Nanobody edits against a GNAT superfamily N-acetyltransferase

The target was a GNAT superfamily N-acetyltransferase from Nocardioides daedukensis.

Target sequence: MTVGTAGNPAGIPGFPDAVASLAGAGDMEEFARLQWRAFEPALHEPLEVLTQDVLGATTWLVRDSGRLVGSVRCEVHGEFAHLSLVMVEPDLQGRGVGRWLVGHAEEMAPPQVTAYQLFTAAGNVAFYAGLGYVAEGERETLSSVVRMGKDR

Starting nanobody, numbered sequentially along the chain: QVQLQESGGGLVQAGGSLRLSCAASRSDYKIIAMNWYRQPPGMQRELVATIVFYDGAAYADSVKGRFTISRDRARNTVYLQMNSLKPEDTGVYYCNADAIEKETGGFEEYWGQGTQVTVSS

Backbone model:
């Protein structure tokens, strides 16, 4: 069981002071505030719920000069890694943090993982397609929720 | 397996409100998205609202601003709050879940039996 690790330089272009680490209990109040800024109110979750989900999975954080600016949550089920809570501080979006986080979670996934999967809003499909994810399934769509997958 | 049980349907006057519930059984599956469909009289079933855990909610254009999907994690239940109801909202409302099997990552879809909503003028 992992409780937050000391951060390592992330190597994100444009963010020379960015540090990546595993989420721990001490991060959770700041994590919840990021979730509340990054998602519309209908999707907000209480701190207790976020804590259970974040600490019950492998969750990577990025801090820039001590400020939590991004996350990715990775749950392993058999040979699949399911990604969720892919978040970037709103004022820093579009600058490569999210791309780095997803790539980092993919790289750090345990050896038995052969594929990644996620659900995302339709507006984010191009972002994940640019990372090699492919839309899967024949769901009737609101043009808003897409299941996507990628082989390792 | 996931079992889904809808409730909260009924008869309501136009302009009124209803709250639908969809309770999911606990199982070896992890639910990752919950969806509400409806089937109007004599029409095909249509997607109304969806919520993906932590990743988004979406609504059909015909219900935006009037319907809200939400989740109660403790009760393993998803709700559809339906306000400002119109006669054209009449139909059978179905709950649907997208789930992965916890041990294998296998993906499955599950359906409830439906609950009737009737909006009178």
């Amino acid at each position: 069981m992992t409780v937050g690790t000391a951060g390592n330089p992330a190597g994100i272009p444009g963010f020379p002071d960015a540090v990546a680490s595993l989420a721990g209990a001490g991060d959770m109040e700041e994590f919840a505030r990021l979730q509340w800024r990054a998602f519309e109110p209908a999707l907000h979750e209480p701190l207790e719920v976020l804590t259970q989900d974040v600490l019950g999975a492998t969750t990577w954080l990025v801090r820039d000069s001590g400020r939590l600016v991004g996350s990715v949550r990775c749950e392993v089920h058999g040979e699949f890694a399911h990604l969720s809570l892919v978040m970037v501080e709103p004022d820093l979006q579009g600058r490569g943090v999210g791309r780095w986080l997803v790539g980092h979670a993919e790289e750090m996934a345990p050896p038995q993982v052969t594929a990644y999967q996620l659900f995302t809003a339709a507006g984010n499909v191009a972002f994940y397609a640019g990372l090699g994810y492919v839309a899967e399934g024949e769901r009737e769509t609101l043009s808003s929720v897409v299941r996507m997958g990628k082989d390792r | 397996q996931v079992q889904l049980q809808e409730s909260g349907g009924g008869l309501v006057q136009a302009g009124g409100s209803l709250r639908l519930s969809c309770a999911a059984s606990r199982s070896d599956y992890k639910i990752i998205a919950m969806n509400w469909y409806r089937q109007p009289p004599g029409m095909q079933r249509e997607l109304v609202a969806t919520i993906v855990f932590y990743d988004g909610a979406a609504y059909a254009d015909s219900v935006k601003g009037r319907f809200t999907i939400s989740r109660d994690r403790a009760r393993n239940t998803v709700y559809l709050q339906m306000n400002s109801l119109k006669p054209e909202d009449t139909g059978v409302y179905y709950c649907n879940a997208d789930a992965i099997e916890k041990e294998t990552g296998g993906f499955e879809e599950y359906w409830g039996q439906g609950t009737q909503v009737t909006v009178s003028s």

All structures and changes in binding described here were computed, not measured.

The first step was p.Asp55His in CDR2, where the aspartate only brushed target Ser84, Leu85, Val86 and Phe119. It came out behind in the prediction. Histidine made no firm contact, while binder Ile51 lost target Leu43 and binder Tyr54 lost target Leu50, suggesting that the ring displaced its neighbours.

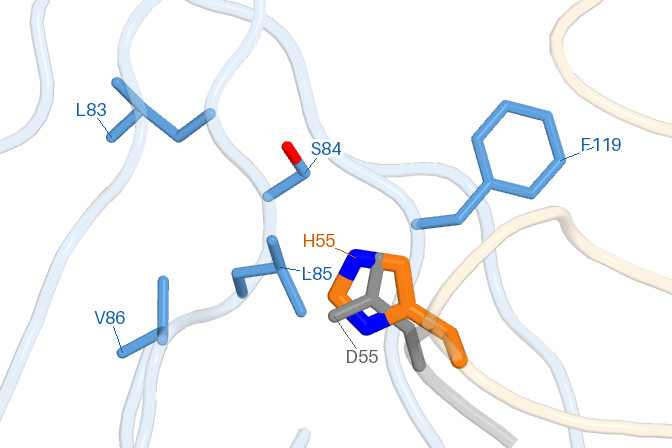
p.Asp55His near target Leu85 and Phe119, with the old side chain gray, the new one orange and target residues blue. Throughout, dashed lines are the polar contacts of just the one model drawn; only those that persist from model to model count as bonds in the text.

Next came p.Asp55Glu + p.Asp98Glu, again on the starting design. Asp98, in CDR3, lay against target Phe119 and formed a salt bridge with target Arg139. Computed binding was essentially unchanged. Glu98 kept both contacts and Glu55 remained loosely engaged, although binder Glu109 lost its own bridge to Arg139. Preserving both charges probably made the extra length tolerable.

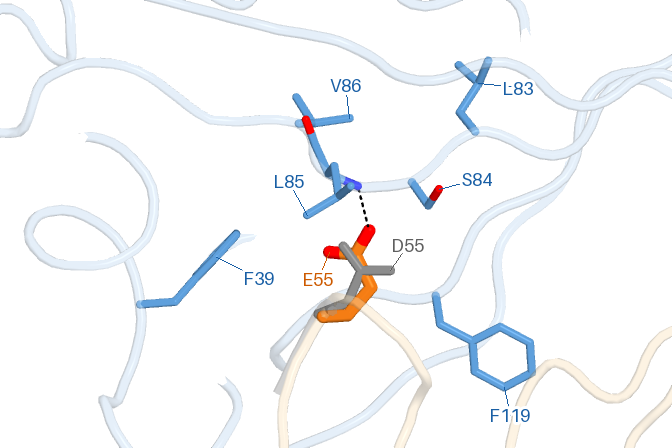
p.Asp55Glu near target Phe39, Leu85 and Phe119.

In p.Lys102Arg + p.Phe107Tyr, both in CDR3, the lysine had a backbone hydrogen bond to target His77 and the phenylalanine rested on target Phe119 and Arg147. The pair was predicted to bind more tightly and became the current lead. The new residues kept the same partners, so contacts did not explain the gain or assign it to either edit.

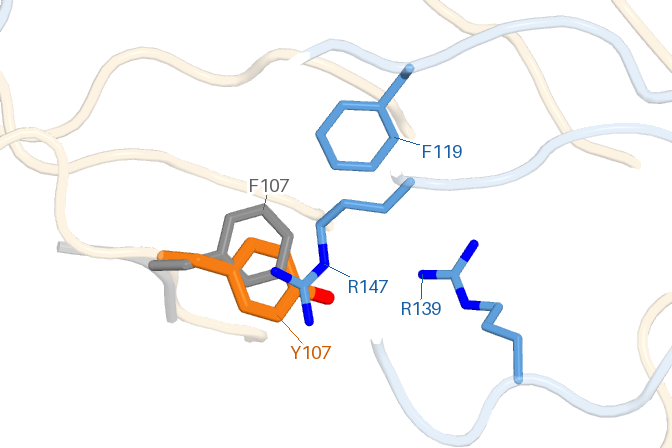
p.Phe107Tyr beside target Phe119, Arg139 and Arg147.

The step p.Ile100Phe + p.Tyr107Asn replaced that tyrosine and a CDR3 isoleucine lying against target His77 and His82. Computed binding fell sharply. Phe100 retained both histidines, but Asn107 left Phe119 and hardly reached Arg147, and CDR3 lost backbone hydrogen bonds to target Gly78 and Gln117. Removing the ring at 107 plausibly loosened the loop, though Phe100 may have contributed.

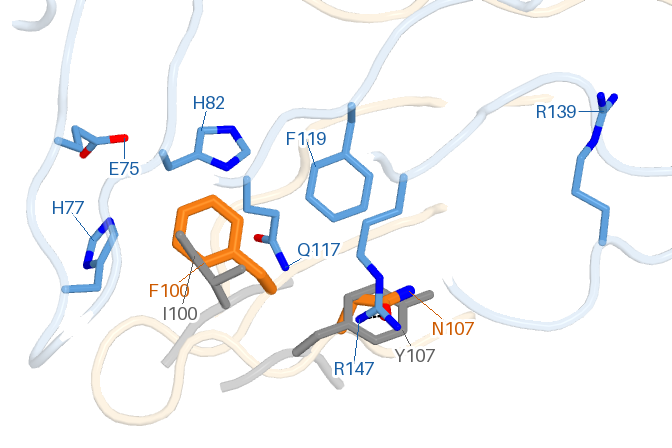
p.Ile100Phe + p.Tyr107Asn among target His77, His82, Phe119 and Arg147.

The single edit p.Ala58Ile changed a CDR2 residue touching target Ser144. It came out ahead in the prediction and was carried forward. Isoleucine also reached target Ala121, and binder Asp55 gained a hydrogen bond to that residue's backbone. Binder Val52 picked up target Thr120, and binder Tyr54 picked up target Phe39. The larger hydrophobic side chain probably filled a gap and seated CDR2 more closely.

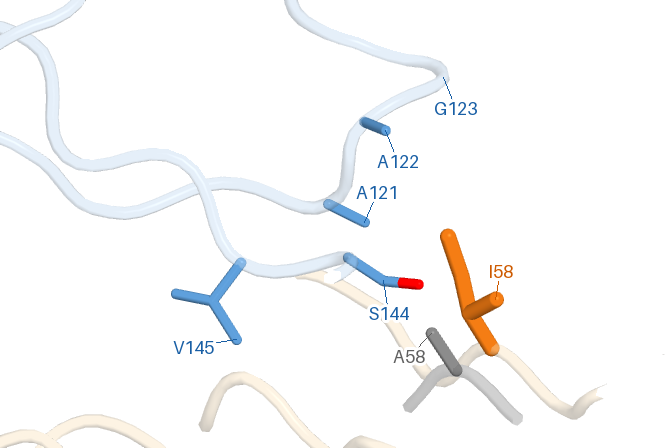
p.Ala58Ile beside target Ala121, Ser144 and Val145.

In p.Thr104Val + p.Tyr107Arg, the CDR3 threonine only skirted target His77, Gly78 and Phe80, while the tyrosine lay on target Phe119 and Arg147. The design was predicted to bind much more weakly. Val104 stayed peripheral. Arg107 gained a hydrogen bond to target Gln117 and a salt bridge to target Glu136, but left Phe119 and put positive charge beside Arg147. Binder Asp55 also lost target Thr120 and Ala121. The new polar contacts apparently could not replace aromatic packing.

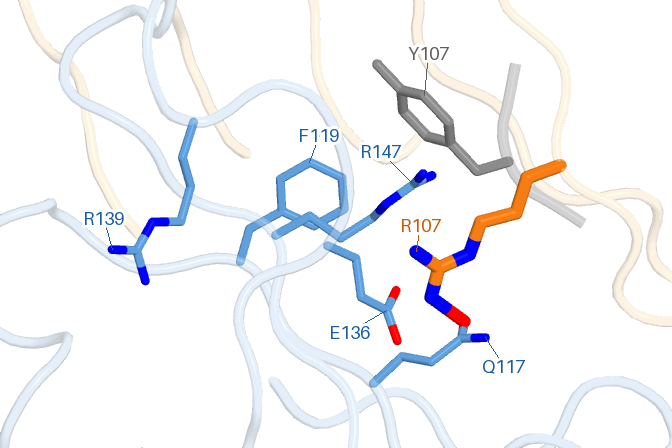
p.Tyr107Arg among target Gln117, Phe119, Glu136 and Arg147.

Then came p.Asp55Arg + p.Glu109Asp. In the current lead, Asp55 hydrogen-bonded to target Thr120, Ala121 and Asn124, and Glu109, in CDR3, paired with target Arg139. This design fell far behind in the prediction, with no reliable binding arrangement. Replacing a compact hydrogen-bond acceptor with a long cation was a plausible cause, but the edits could not be separated.

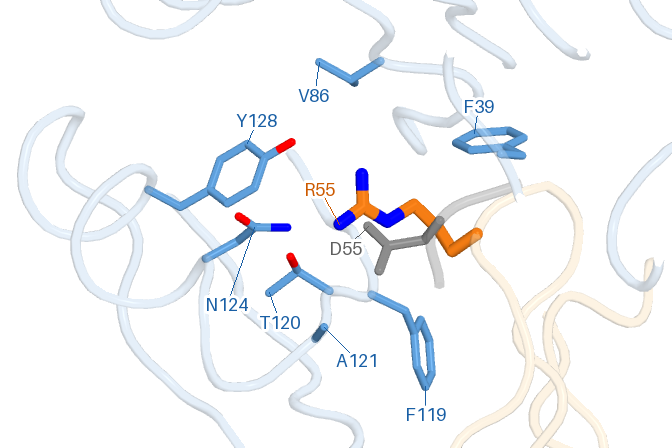
p.Asp55Arg near target Thr120, Ala121 and Asn124.

The step p.Asn35Trp + p.Asp98Asn changed a CDR1 residue grazing target Val145 and the aspartate bridging to target Arg139. Computed binding went down steeply. Both new residues lay against target Phe119, but the salt bridge was gone, and binder Ala33, Val52 and Tyr54 each lost packing. Lost charge, added bulk or both could have been responsible.

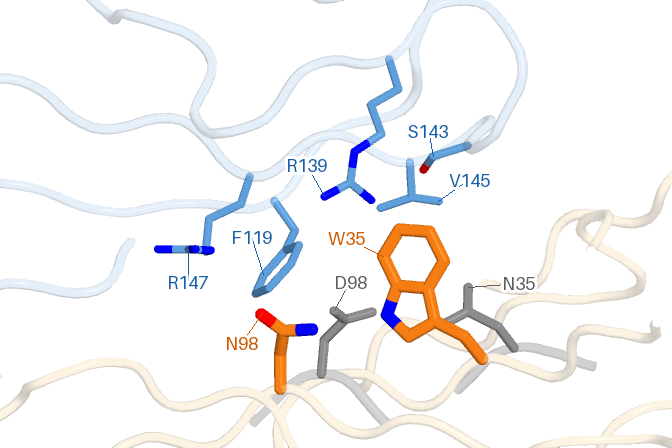
p.Asn35Trp + p.Asp98Asn near target Phe119, Arg139 and Val145.

With p.Tyr54Ala + p.Asp55Gly, CDR2 gave up the hydrogen-bonding aspartate and a tyrosine that nestled among target Phe39, Glu45, Leu50, Asp53 and Leu85, hydrogen-bonding to Asp53. Much weaker binding was predicted. Ala54 held only Leu85, through packing and a backbone hydrogen bond, and Gly55 made no firm contact. Such small residues probably left the site underfilled.

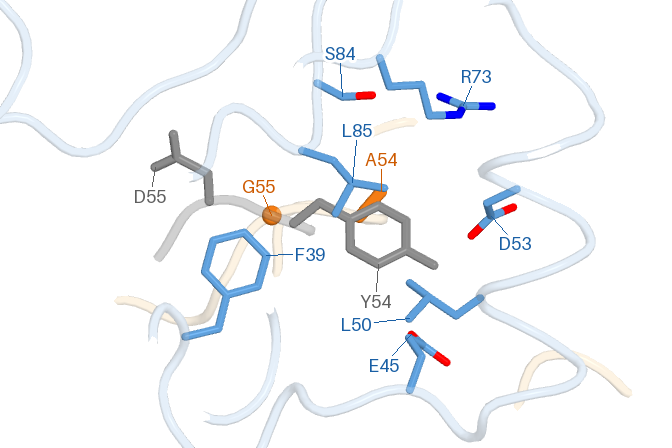
p.Tyr54Ala + p.Asp55Gly near target Phe39, Glu45, Leu50, Asp53 and Leu85.

The step p.Tyr54Thr + p.Glu101Gln replaced the same tyrosine and a CDR3 glutamate at the fringe of target His77. It came out far behind in the prediction, and the nanobody could not be placed with confidence. Threonine lacks tyrosine's reach and flat surface, making it the likelier cause.

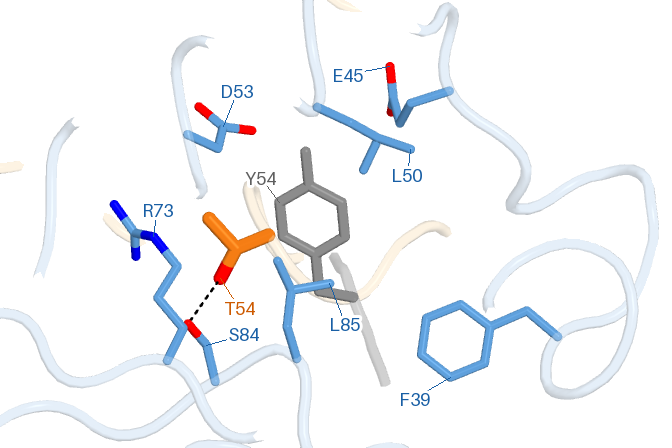
p.Tyr54Thr near target Phe39, Leu50, Asp53 and Leu85.

In p.Ala57Arg + p.Glu109Asp, the CDR2 alanine had a backbone hydrogen bond to target Glu40, and the glutamate bridged to target Arg139. Computed binding dropped heavily. Arg57 engaged target Ala42 and Leu43 instead, binder Val52 and Tyr54 lost packing, and Asp109 had no stable partner. Aspartate was probably too short, but that bridge had vanished earlier without a net penalty, so the CDR2 shift may have mattered too.

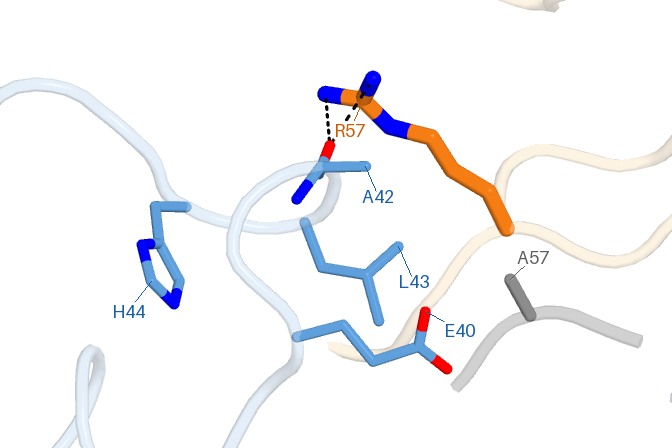
p.Ala57Arg beside target Glu40, Ala42 and Leu43.

Next, p.Asp55Glu + p.Ile100Lys altered the aspartate bonded to target Thr120, Ala121 and Asn124 and the isoleucine lying on target His77, His82 and Phe119. The pair was predicted to bind far more weakly, and no dependable complex emerged. Lysine may have suited those rings poorly. Glu55 had been tolerated earlier, but that was before CDR2 settled closer, so it also remained suspect.

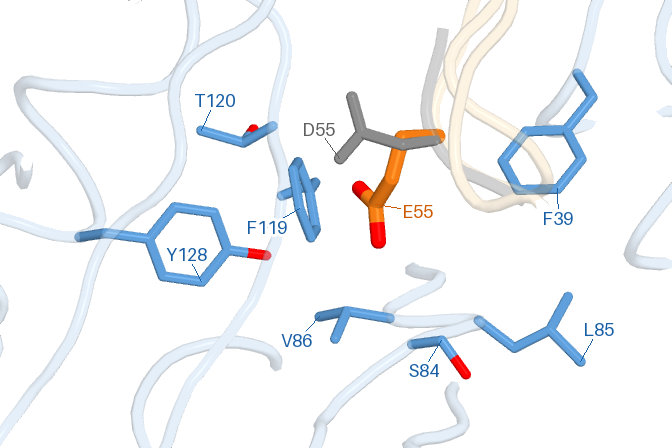
p.Asp55Glu near target Phe39, Phe119 and Thr120.

The step p.Gly56Ser + p.Arg102Lys changed a CDR2 glycine skimming target Glu40 and Leu43, and restored lysine where arginine's backbone bonded to target His77. Computed binding went up, making this the current lead. Lys102 kept the bond, and Ser56 also lightly touched target Ala121 and Asn124. Binder Asp98 gained target Val145 as binder Thr50 lost it, and binder Trp111 gained target Thr141. Serine may have steadied the loop, though its effect was not isolated.

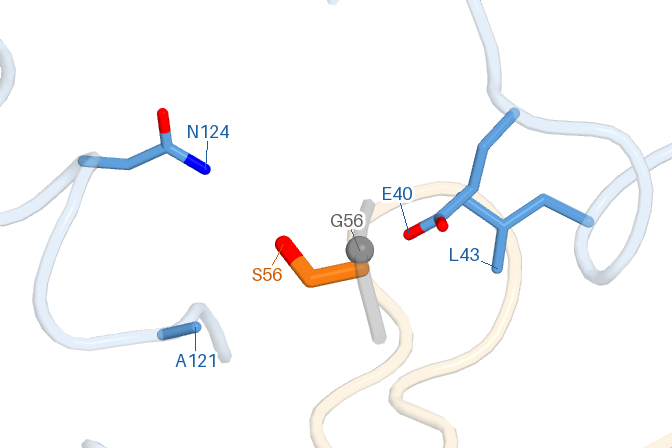
p.Gly56Ser near target Glu40, Leu43, Ala121 and Asn124.

In p.Ile32Leu + p.Glu101Met, the CDR1 isoleucine sat against target His82 and Phe119, while the glutamate scarcely met target His77. The prediction came out about level, and the edits were not kept. Leu32 made the same contacts and Met101 stayed marginal, consistent with a like-for-like hydrophobic swap and a position that contributed little.

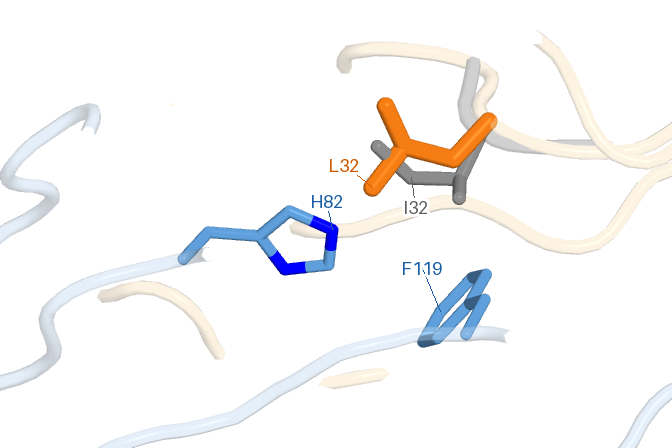
p.Ile32Leu beside target His82 and Phe119.

The edit p.Tyr107Leu, made alone, replaced the ring resting on target Phe119 and Arg147. Computed binding went down markedly. Leucine touched both and added target Gln117, yet binder Tyr37, Leu47 and Tyr54 lost packing elsewhere. Together with the asparagine and arginine variants, this suggested that the position needed a flat aromatic face rather than hydrophobicity alone.

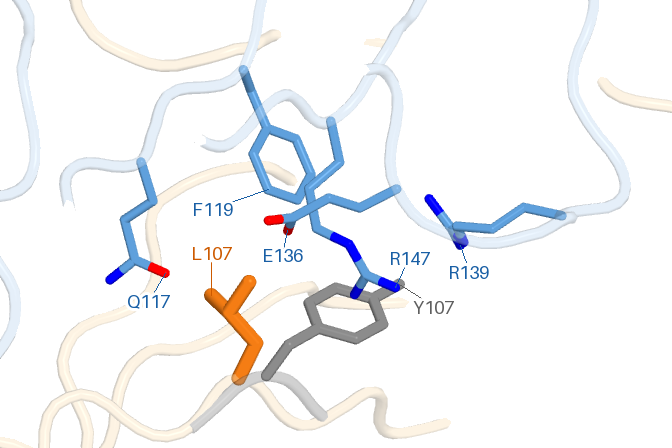
p.Tyr107Leu among target Gln117, Phe119 and Arg147.

In p.Asn35Arg + p.Glu103Asp, the asparagine lay loosely by target Arg139, Ser143 and Val145, and the CDR3 glutamate shared a backbone hydrogen bond with target Gly78. The design came out behind in the prediction. Asp103 kept that bond, but Arg35 gained no firm contact, and binder Tyr37 lost target Thr141 and Leu142. A bulky cation near Arg139 may have disturbed this target loop.

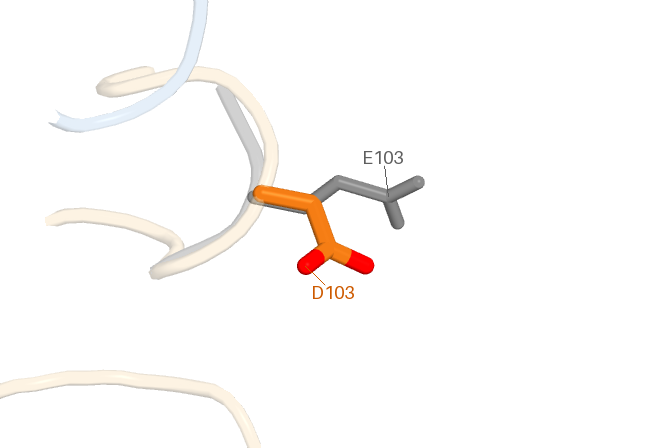
p.Glu103Asp, with no target residue near enough to be drawn.

The step p.Tyr54Arg + p.Ser56Tyr replaced the tyrosine bonded to target Asp53 and the serine lightly touching target Glu40, Leu43, Ala121 and Asn124. Far weaker binding was predicted, with no trustworthy placement of the nanobody. As with the other Tyr54 replacements, losing the ring was a likely cause, though Tyr56 could also have crowded the loop.

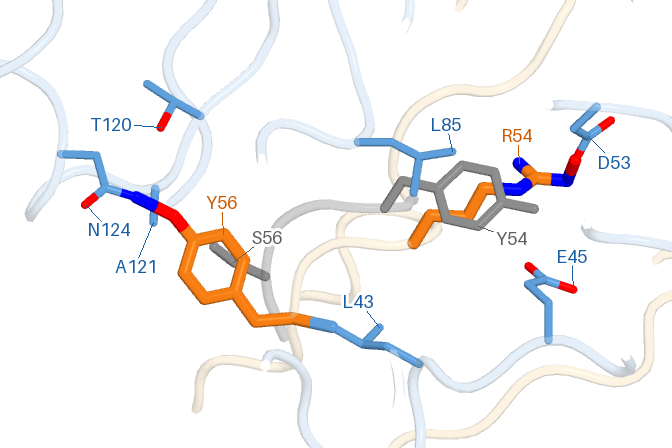
p.Tyr54Arg + p.Ser56Tyr near target Leu43, Asp53, Leu85 and Ala121.

The best design overall carried p.Gly56Ser + p.Ala58Ile + p.Phe107Tyr. It had a confidently modelled interface and was predicted to bind far more tightly than the start.

Final sequence: QVQLQESGGGLVQAGGSLRLSCAASRSDYKIIAMNWYRQPPGMQRELVATIVFYDSAIYADSVKGRFTISRDRARNTVYLQMNSLKPEDTGVYYCNADAIEKETGGYEEYWGQGTQVTVSS

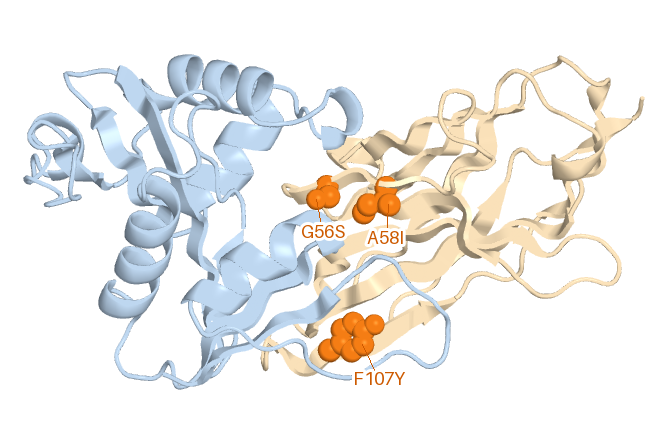
The final complex, with the target pale blue, the binder pale orange and side chains that differ from the start as orange spheres.

The predictions favored an aromatic residue at binder position 107 against target Phe119 and Arg147, and isoleucine at 58 against target Ala121 and Ser144; single edits supported both. Paired edits pointed to keeping binder Tyr54 between target Phe39, Leu50 and Asp53, binder Asp55 beside target Thr120 and Ala121, and a small residue such as serine at 56. They were also consistent with aliphatic side chains at binder positions 32 and 100 over target His82 and Phe119, and acidic ones at 98 and 109 facing target Arg139. Binder position 101 appeared permissive, and 102 and 103 bound through their backbones.

The predictions disfavored removing the ring at binder position 54 or 107, adding bulk at 35 or 55, and neutralizing 98. Designs with a new positive charge at 35, 54, 55, 57, 100 or 107 all fell behind, though each carried a second edit. Extra local contacts were a poor guide when the model lost packing elsewhere.